# Reading a minibinder interface on a Peribacillus DUF3870 protein

Target, a DUF3870 domain-containing protein from Peribacillus: MDDAKTILVTGYAKVPKALPMLDIHKRVGIVLEINEVTHIIENADVTFIAKLPWDFFKKLMIGYDLSQGVNPLIKTIRQYHESPSRQVIIMALQAVEQRYGDFLKQ

Starting design, a 75-residue helical minibinder: MSDFKQYAAAHRKFQELAPDKAEEVTRALELGFAKPDMTDKEFGELYLEAAKGIPPEHQEPLENMYEILLEMKNQ

Predicted complex (target, then binder):
Amino acid sequence: MDDAKTILVTGYAKVPKALPMLDIHKRVGIVLEINEVTHIIENADVTFIAKLPWDFFKKLMIGYDLSQGVNPLIKTIRQYHESPSRQVIIMALQAVEQRYGDFLKQ
Amino acid sequence: MSDFKQYAAAHRKFQELAPDKAEEVTRALELGFAKPDMTDKEFGELYLEAAKGIPPEHQEPLENMYEILLEMKNQ
């Protein structure tokens, strides 16, 4: 049985006020499809990313081994200039790490 | 379009319409989807409970999320 044993994990982050294009709700979600046996991110999408180079960040995420935690991935992402968009991705990944960790404890 | 992309699109619409509830409701559905011994009946009951706080005019994308997850679960 080698069907994808994947789960879906969404991590949310508040949008910094420097990105006022989001409405009064001010949250961005990253949805990850994760193989629960290998811990590899197999797919990723986002609810709203104005001015975010999502194709680049998606390529960094797909194939990443979450058993290492998110810090190595975040270090790679920090090679970009500090910006509200980059910080949103980092915070959402930290939320994913927490949610995936909670799933694994079940 | 793949099931994952359909789910993500429905989730995007749901978050736009019900942003105050999106995190809580999505978390409940995703945890239920991940449980290997969740029956279809139990998953439907979880969905109905999650939907109670959602105004009827915002429920369509949530229903789509549920239906996509149910299909993925039974593949």
């Amino acid at each position: 049985m080698d069907d994808a044993k994947t789960i879906l994990v969404t991590g949310y982050a508040k949008v910094p006020k420097a990105l006022p294009m989001l409405d009064i709700h001010k949250r961005v979600g990253i949805v990850l499809e994760i193989n629960e046996v290998t811990h590899i991110i197999e797919n990723a999408d986002v609810t709203f990313i104005a001015k975010l180079p999502w194709d680049f960040f998606k390529k960094l995420m797909i194939g990443y081994d979450l058993s290492q935690g998110v810090n190595p991935l975040i270090k790679t992402i920090r090679q970009y200039h500090e910006s509200p968009s980059r910080q949103v991705i980092i915070m959402a990944l930290q939320a994913v790490e927490q949610r995936y960790g909670d799933f694994l404890k079940q | 379009m793949s099931d994952f992309k359909q789910y993500a699109a429905a989730h995007r619409k749901f978050q736009e319409l019900a942003p105050d509830k999106a995190e809580e409701v999505t978390r409940a559905l995703e945890l239920g989807f991940a449980k290997p011994d969740m029956t279809d009946k139990e998953f439907g009951e979880l969905y109905l409970e999650a939907a109670k706080g959602i105004p009827p005019e915002h429920q369509e994308p949530l229903e789509n999320m549920y239906e996509i997850l149910l299909e993925m679960k039974n593949q």

The site was a surface of target strands, including L8, T10, Y12, V31 and D45, bordered by a helix carrying R99 and F103. From the binder's first helix, F4 and Y7 covered target L8 and V31, H11 hydrogen-bonded to target Y12, and R12 formed a salt bridge with target D45. From its second helix, E23 paired with target R27 and R99, E30 hydrogen-bonded to target T10, and F33 and A34 rested against target I7.

All structures were computed, and every gain, loss or preservation of binding was judged by calculation rather than measured. Each mutant was made from the best design so far, called the incumbent, and compared with it. Mutations always refer to binder residues.

## 1. A34→V

With A34→V, predicted affinity decreased sharply. The alanine, at the end of helix 2, had fitted against target I7 and F103, whereas the valine mutant could not be placed reliably on the target. Valine adds two methyl groups close to the backbone and is less comfortable in a helix, so crowding or local strain may have been responsible. The starting design remained the incumbent.

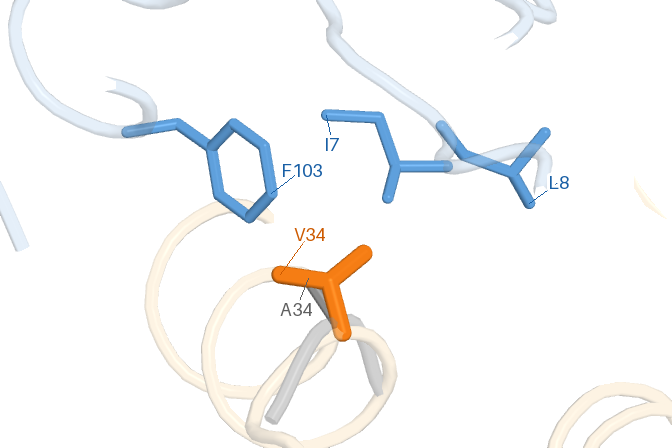
A34→V overlaid on the earlier design's pose near target I7, L8 and F103, with the old side chain in gray, the new one in orange and target residues in blue. In every panel, a dashed line is a polar contact in that particular model; the text goes by what most predictions agree on, which may be fewer bonds.

## 2. E30→W

The E30→W mutant was predicted to bind far worse. In the middle of helix 2, the glutamate had lain along target L8 and V9 and hydrogen-bonded to both the backbone and side chain of target T10. No dependable complex emerged with tryptophan. A bulky indole probably could neither fit this space nor reproduce the carboxylate's hydrogen bonds, and E30 was retained.

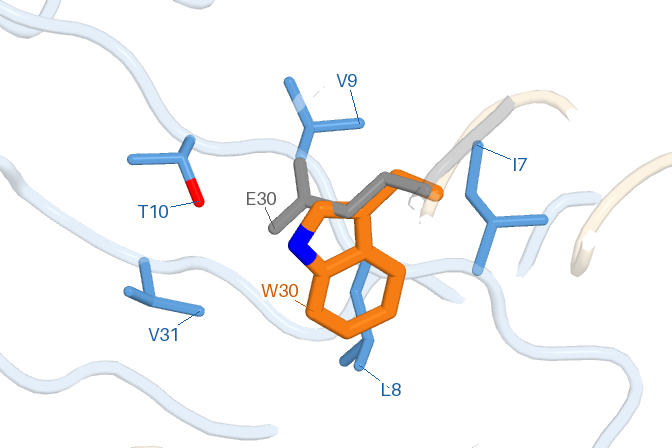
E30→W superimposed on the earlier pose, with target I7, L8, V9, T10 and V31.

## 3. R27→F

The calculation strongly disfavored R27→F. Binder R27, on helix 2, had leaned against target R99, bringing two positive charges together. Phenylalanine removed that repulsion on paper, yet the mutant's position on the target became uncertain, and the contacts did not explain why. Removing an apparent flaw was not sufficient, and the mutation was dropped.

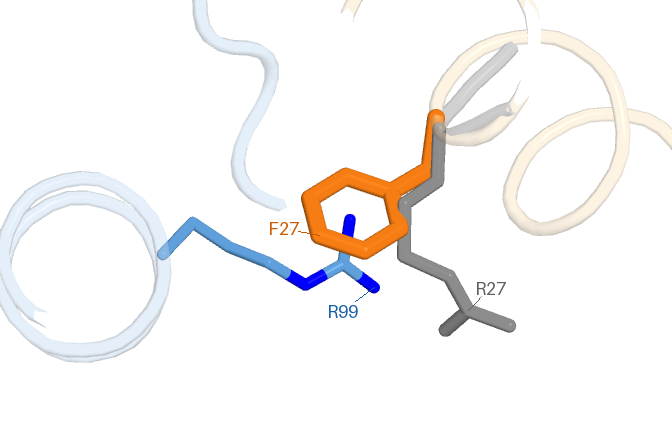
R27→F overlaid on the earlier pose beside target R99.

## 4. V25→I

V25→I gave a better predicted binder. Neither side chain at this helix 2 position made lasting contact with the target, although binder F33 gained a contact with target L8. Any benefit was presumably indirect: the extra carbon may have improved the binder's internal packing and adjusted how the helix was presented. This mutant became the incumbent.

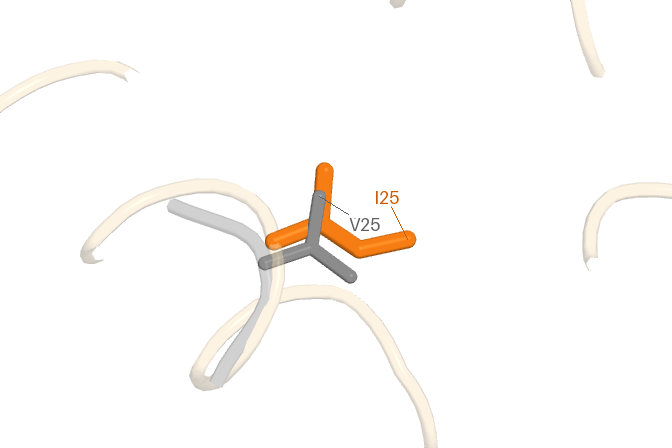
V25→I, with no target residue near enough to be drawn.

## 5. E16→K

The E16→K mutant was expected to be a much weaker binder. E16, on helix 1, had no persistent partner on the target, but with lysine there the complex could no longer be modelled with confidence. No lost contact accounted for this. Reversing the charge might have disturbed the binder itself or its electrostatic match to the target. The incumbent kept E16.

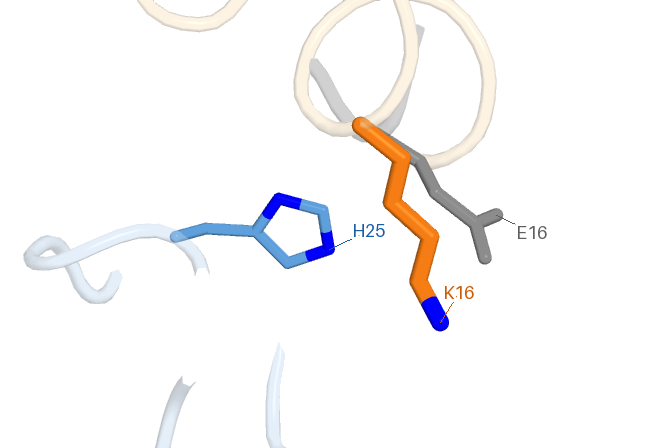
E16→K superimposed on the earlier pose, with target H25.

## 6. A8→N/E30→Q

Predicted affinity decreased greatly with A8→N/E30→Q, and no reliable binding geometry was found. A8, on helix 1, had sat against target D45, where asparagine would need more room. Glutamine at position 30 kept roughly the shape of glutamate but lost its charge and exchanged an acceptor oxygen for a donor group, which could have upset the hydrogen bonds to target T10. Either mutation might have caused the loss, and neither was kept.

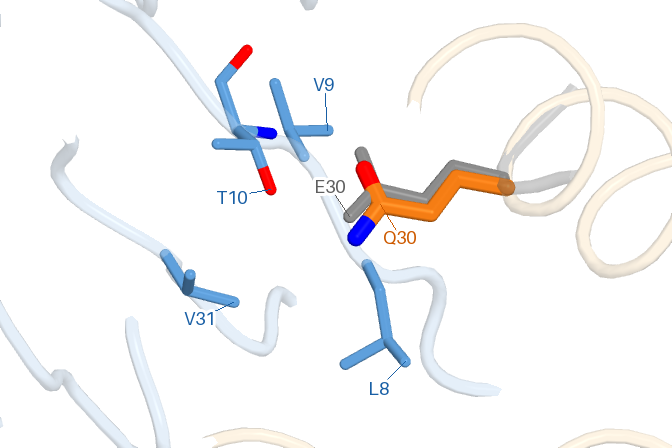
E30→Q from the double mutant, overlaid on the earlier pose with target L8, V9, T10 and V31.

## 7. Q15→N/K35→E

Q15→N/K35→E produced a far poorer predicted binder. Q15, on helix 1, had touched target Y12 and hydrogen-bonded to target T47, while K35, in the loop after helix 2, had only grazed target K5. Neither replacement held a contact. The binder also shifted, and its H11 lost its packing against target Y12 and V31. The damage thus extended beyond the mutated positions and could not be assigned to either alone. The pair was discarded.

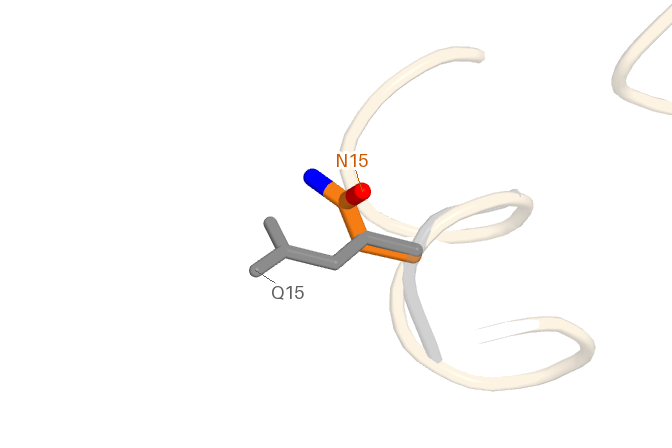
Q15→N, with the old binder superimposed on the new pose and no target residue close enough to appear.

## 8. F4→M/A34→M

The double mutant F4→M/A34→M was heavily disfavored by the calculation. Binder F4 had occupied a broad patch formed by target L8, V31, E33, N43, A44 and D45. Binder A34 had touched target I7 and F103, with its backbone hydrogen-bonded to target K5. The mutant had no trustworthy docked arrangement. A flexible methionine may have been a poor substitute for the flat ring at position 4, too large at position 34, or both. The incumbent was unchanged.

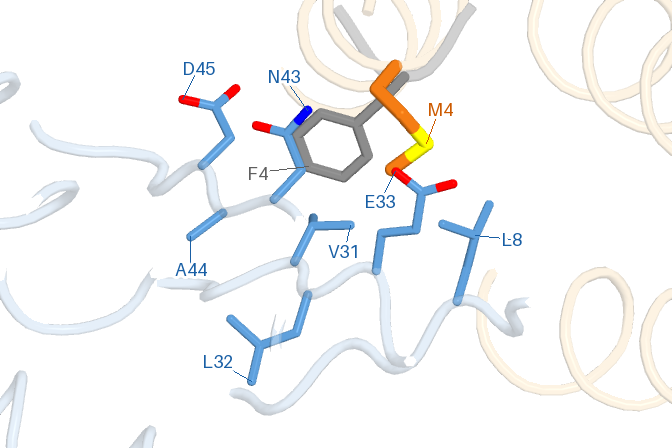
F4→M overlaid on the earlier pose among target L8, V31, L32, E33, N43, A44 and D45.

## 9. A22→V

Predicted affinity increased with A22→V. The alanine, early in helix 2, had scarcely reached target Y12, while valine settled against it. The backbone of binder P19 also gained a hydrogen bond to target R27. The added methyl groups probably filled spare room beside the aromatic ring. The same substitution had been disfavored at position 34, showing how much its value depended on the surroundings. V22 joined I25 in the new incumbent.

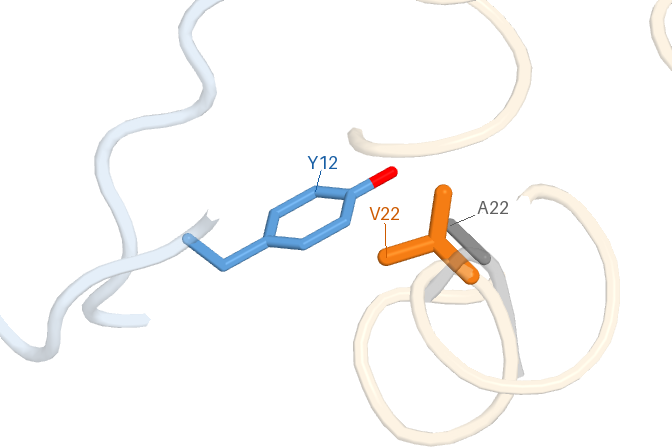
A22→V beside target Y12.

## 10. T26→L

With T26→L, the design was predicted to bind much worse. The threonine, on helix 2, had hydrogen-bonded to target Y12, and the leucine mutant lacked a well-defined placement. Leucine is larger and has no hydroxyl, so it may have both crowded the site and deprived the tyrosine of a polar partner. T26 stayed.

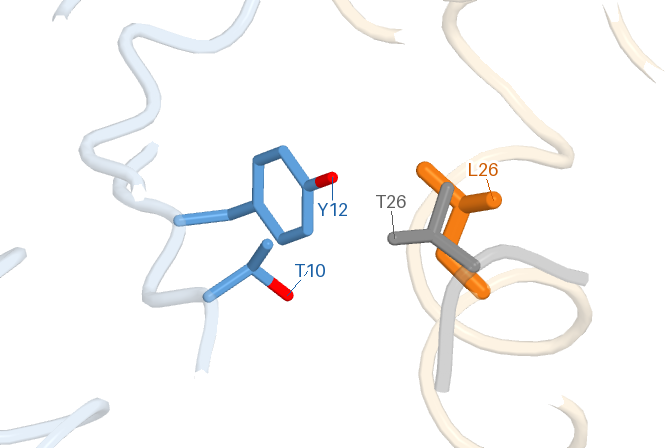
T26→L with target T10 and Y12.

## 11. R12→N/R27→K

R12→N/R27→K was a poorer predicted binder. Asparagine at position 12 still touched target T47 but lost the arginine's salt bridge to target D45. Lysine at position 27 remained against target R99.

Elsewhere, binder E23 lost its salt bridge to target R99 while binder E30 gained one, binder F4 picked up target L32, and the hydrogen bond from binder P19 to target R27 disappeared. The missing bridge to target D45 was a plausible cost, though the two mutations were not separated. Neither was carried forward.

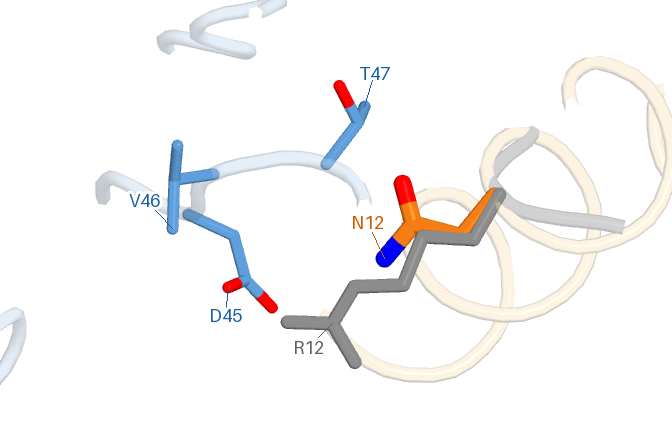
R12→N near target D45, V46 and T47.

## 12. Q15→S/R27→Y

The calculation favored Q15→S/R27→Y. Serine gave up the glutamine's contact with target Y12 and its hydrogen bonds to target T47 and the backbone of target R27, keeping only a light touch on T47. Tyrosine at binder position 27 lay against target R99 and F103 and hydrogen-bonded to target D102. Binder E30 and L31 also reached target F103, and the L31 backbone bonded to target Q106.

A closer fit to the target's helix may have outweighed the contacts surrendered at position 15. Since phenylalanine at position 27 had been strongly disfavored, the tyrosine hydroxyl may have mattered, but that comparison involved a different background and tyrosine was never tested alone. Both mutations entered the incumbent.

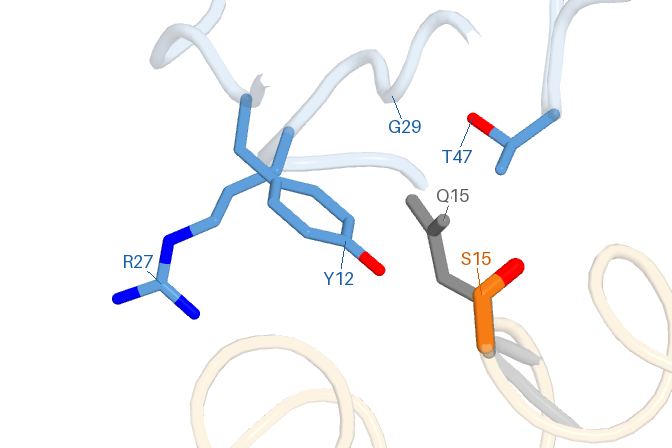
Q15→S with target Y12, R27, G29 and T47.

## 13. K35→I

K35→I was expected to make a far weaker binder. In the incumbent, this loop lysine lay against target Q106. The mutant adopted a different binding arrangement, with isoleucine against target H25 instead. A branched hydrophobic residue may have suited the loop poorly or encouraged a competing placement, though one lost contact hardly explained so large a change. K35 was retained.

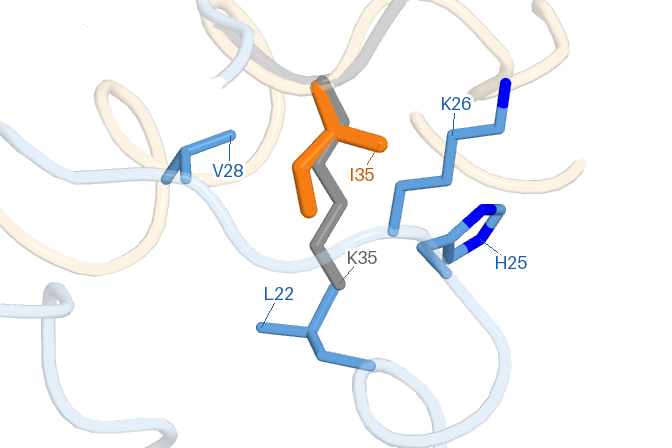
K35→I, with the old binder superimposed on the new pose and target L22, H25, K26 and V28 drawn.

## 14. L69→R

For L69→R, predicted affinity decreased steeply. Both side chains reached from helix 4 to target L8, but arginine brought a charge to a hydrophobic contact. Binder Y27, E30 and L31 all lost contact with target F103, although E30 gained a salt bridge to target R99. The arginine probably disturbed the packing that held helix 2 in place. The incumbent kept its leucine.

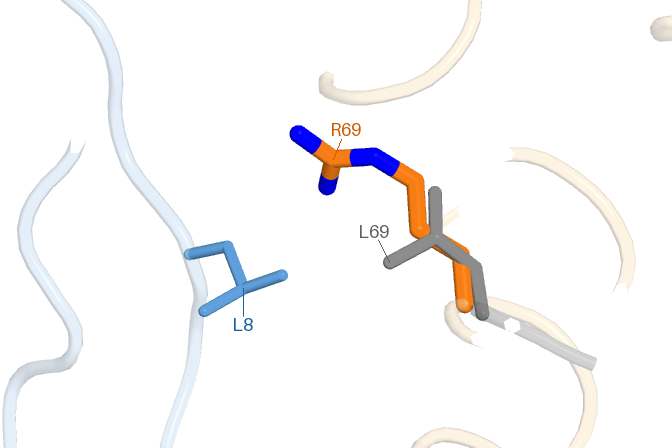
L69→R next to target L8.

## 15. F33→R/A34→S

The F33→R/A34→S mutant was predicted to bind worse. Binder F33 had rested on target I7, with its backbone hydrogen-bonded to target K5, whereas arginine only brushed target T6 and I7. Serine at position 34 exchanged the alanine's contact with target I7 for one with target F103 and a hydrogen bond to target Q106. Binder Y27, E30 and L31 again lost target F103. The new polar contact apparently did not repay the lost hydrophobic packing, and the pair was not adopted.

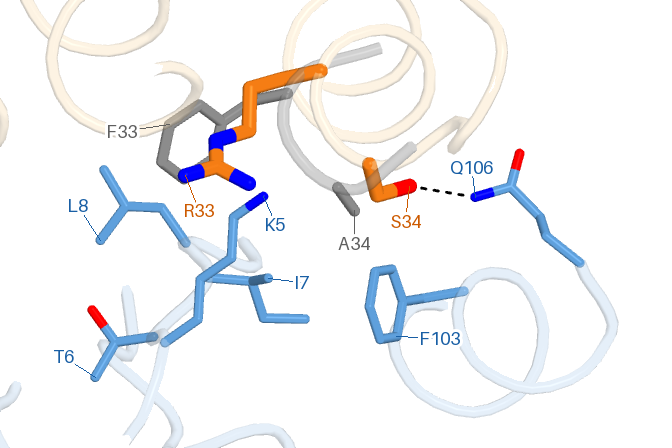
F33→R/A34→S with target K5, T6, I7, L8, F103 and Q106.

## 16. E16→H

Predicted affinity was essentially unchanged by E16→H. Like glutamate, histidine formed no lasting target contact. Binder H11 gained a contact with target T47, while binder L31 lost its backbone hydrogen bond to target Q106. Glutamate was therefore dispensable here, suggesting that the earlier trouble with lysine lay in its positive charge, which histidine largely lacks at neutral pH. The incumbent was retained.

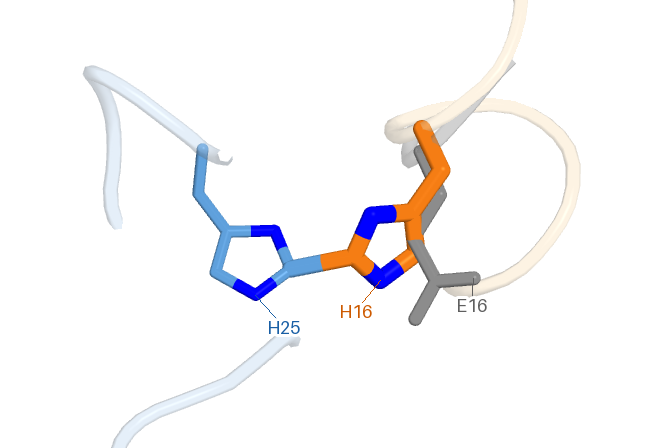
E16→H with target H25.

## The final design and what the target wants

The best design was mutant 12, carrying Q15→S/A22→V/V25→I/R27→Y. It was predicted to bind far better than the starting design, with a confidently modelled interface.

Final sequence: MSDFKQYAAAHRKFSELAPDKVEEITYALELGFAKPDMTDKEFGELYLEAAKGIPPEHQEPLENMYEILLEMKNQ

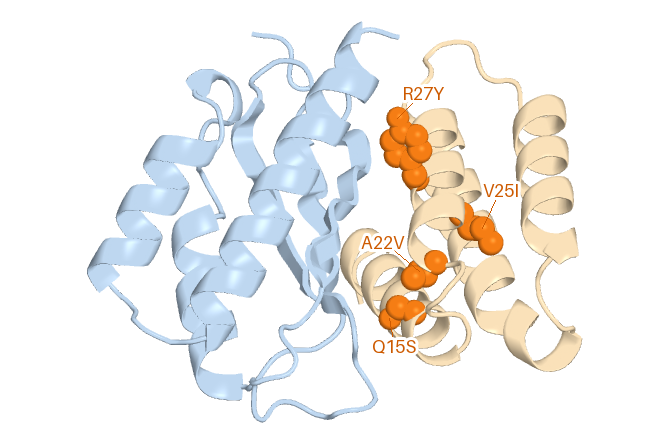
The final complex, with the target in pale blue, the binder in pale orange and side chains that differ from the start as orange spheres.

The predictions favored hydrophobic cover for target I7, L8 and V31, supplied by aromatic F4, Y7 and F33, small A34, and L69 and M72 from helix 4. Around target Y12, they favored a compact hydrophobe at binder position 22 alongside the hydrogen-bonding H11 and T26. The best design also kept binder R12 paired with target D45, E23 with target R27 and R99, and E30 hydrogen-bonded to target T10.

At the target's helix, the favored arrangement had binder Y27, introduced together with S15, bonded to target D102 and joining E30 and L31 against target F103. Away from the interface, isoleucine was preferred to valine at binder position 25.

The calculations argued against replacing T26 or E30 with bulky hydrophobes, placing valine at 34, phenylalanine at 27 or isoleucine at 35, and introducing positive charge at 16 or 69. Evidence at positions 4, 8, 12, 15 and 33 came only from paired mutations and was less specific. Overall, the predictions favored modest additions of packing that preserved the polar contacts to target T10, Y12 and D45.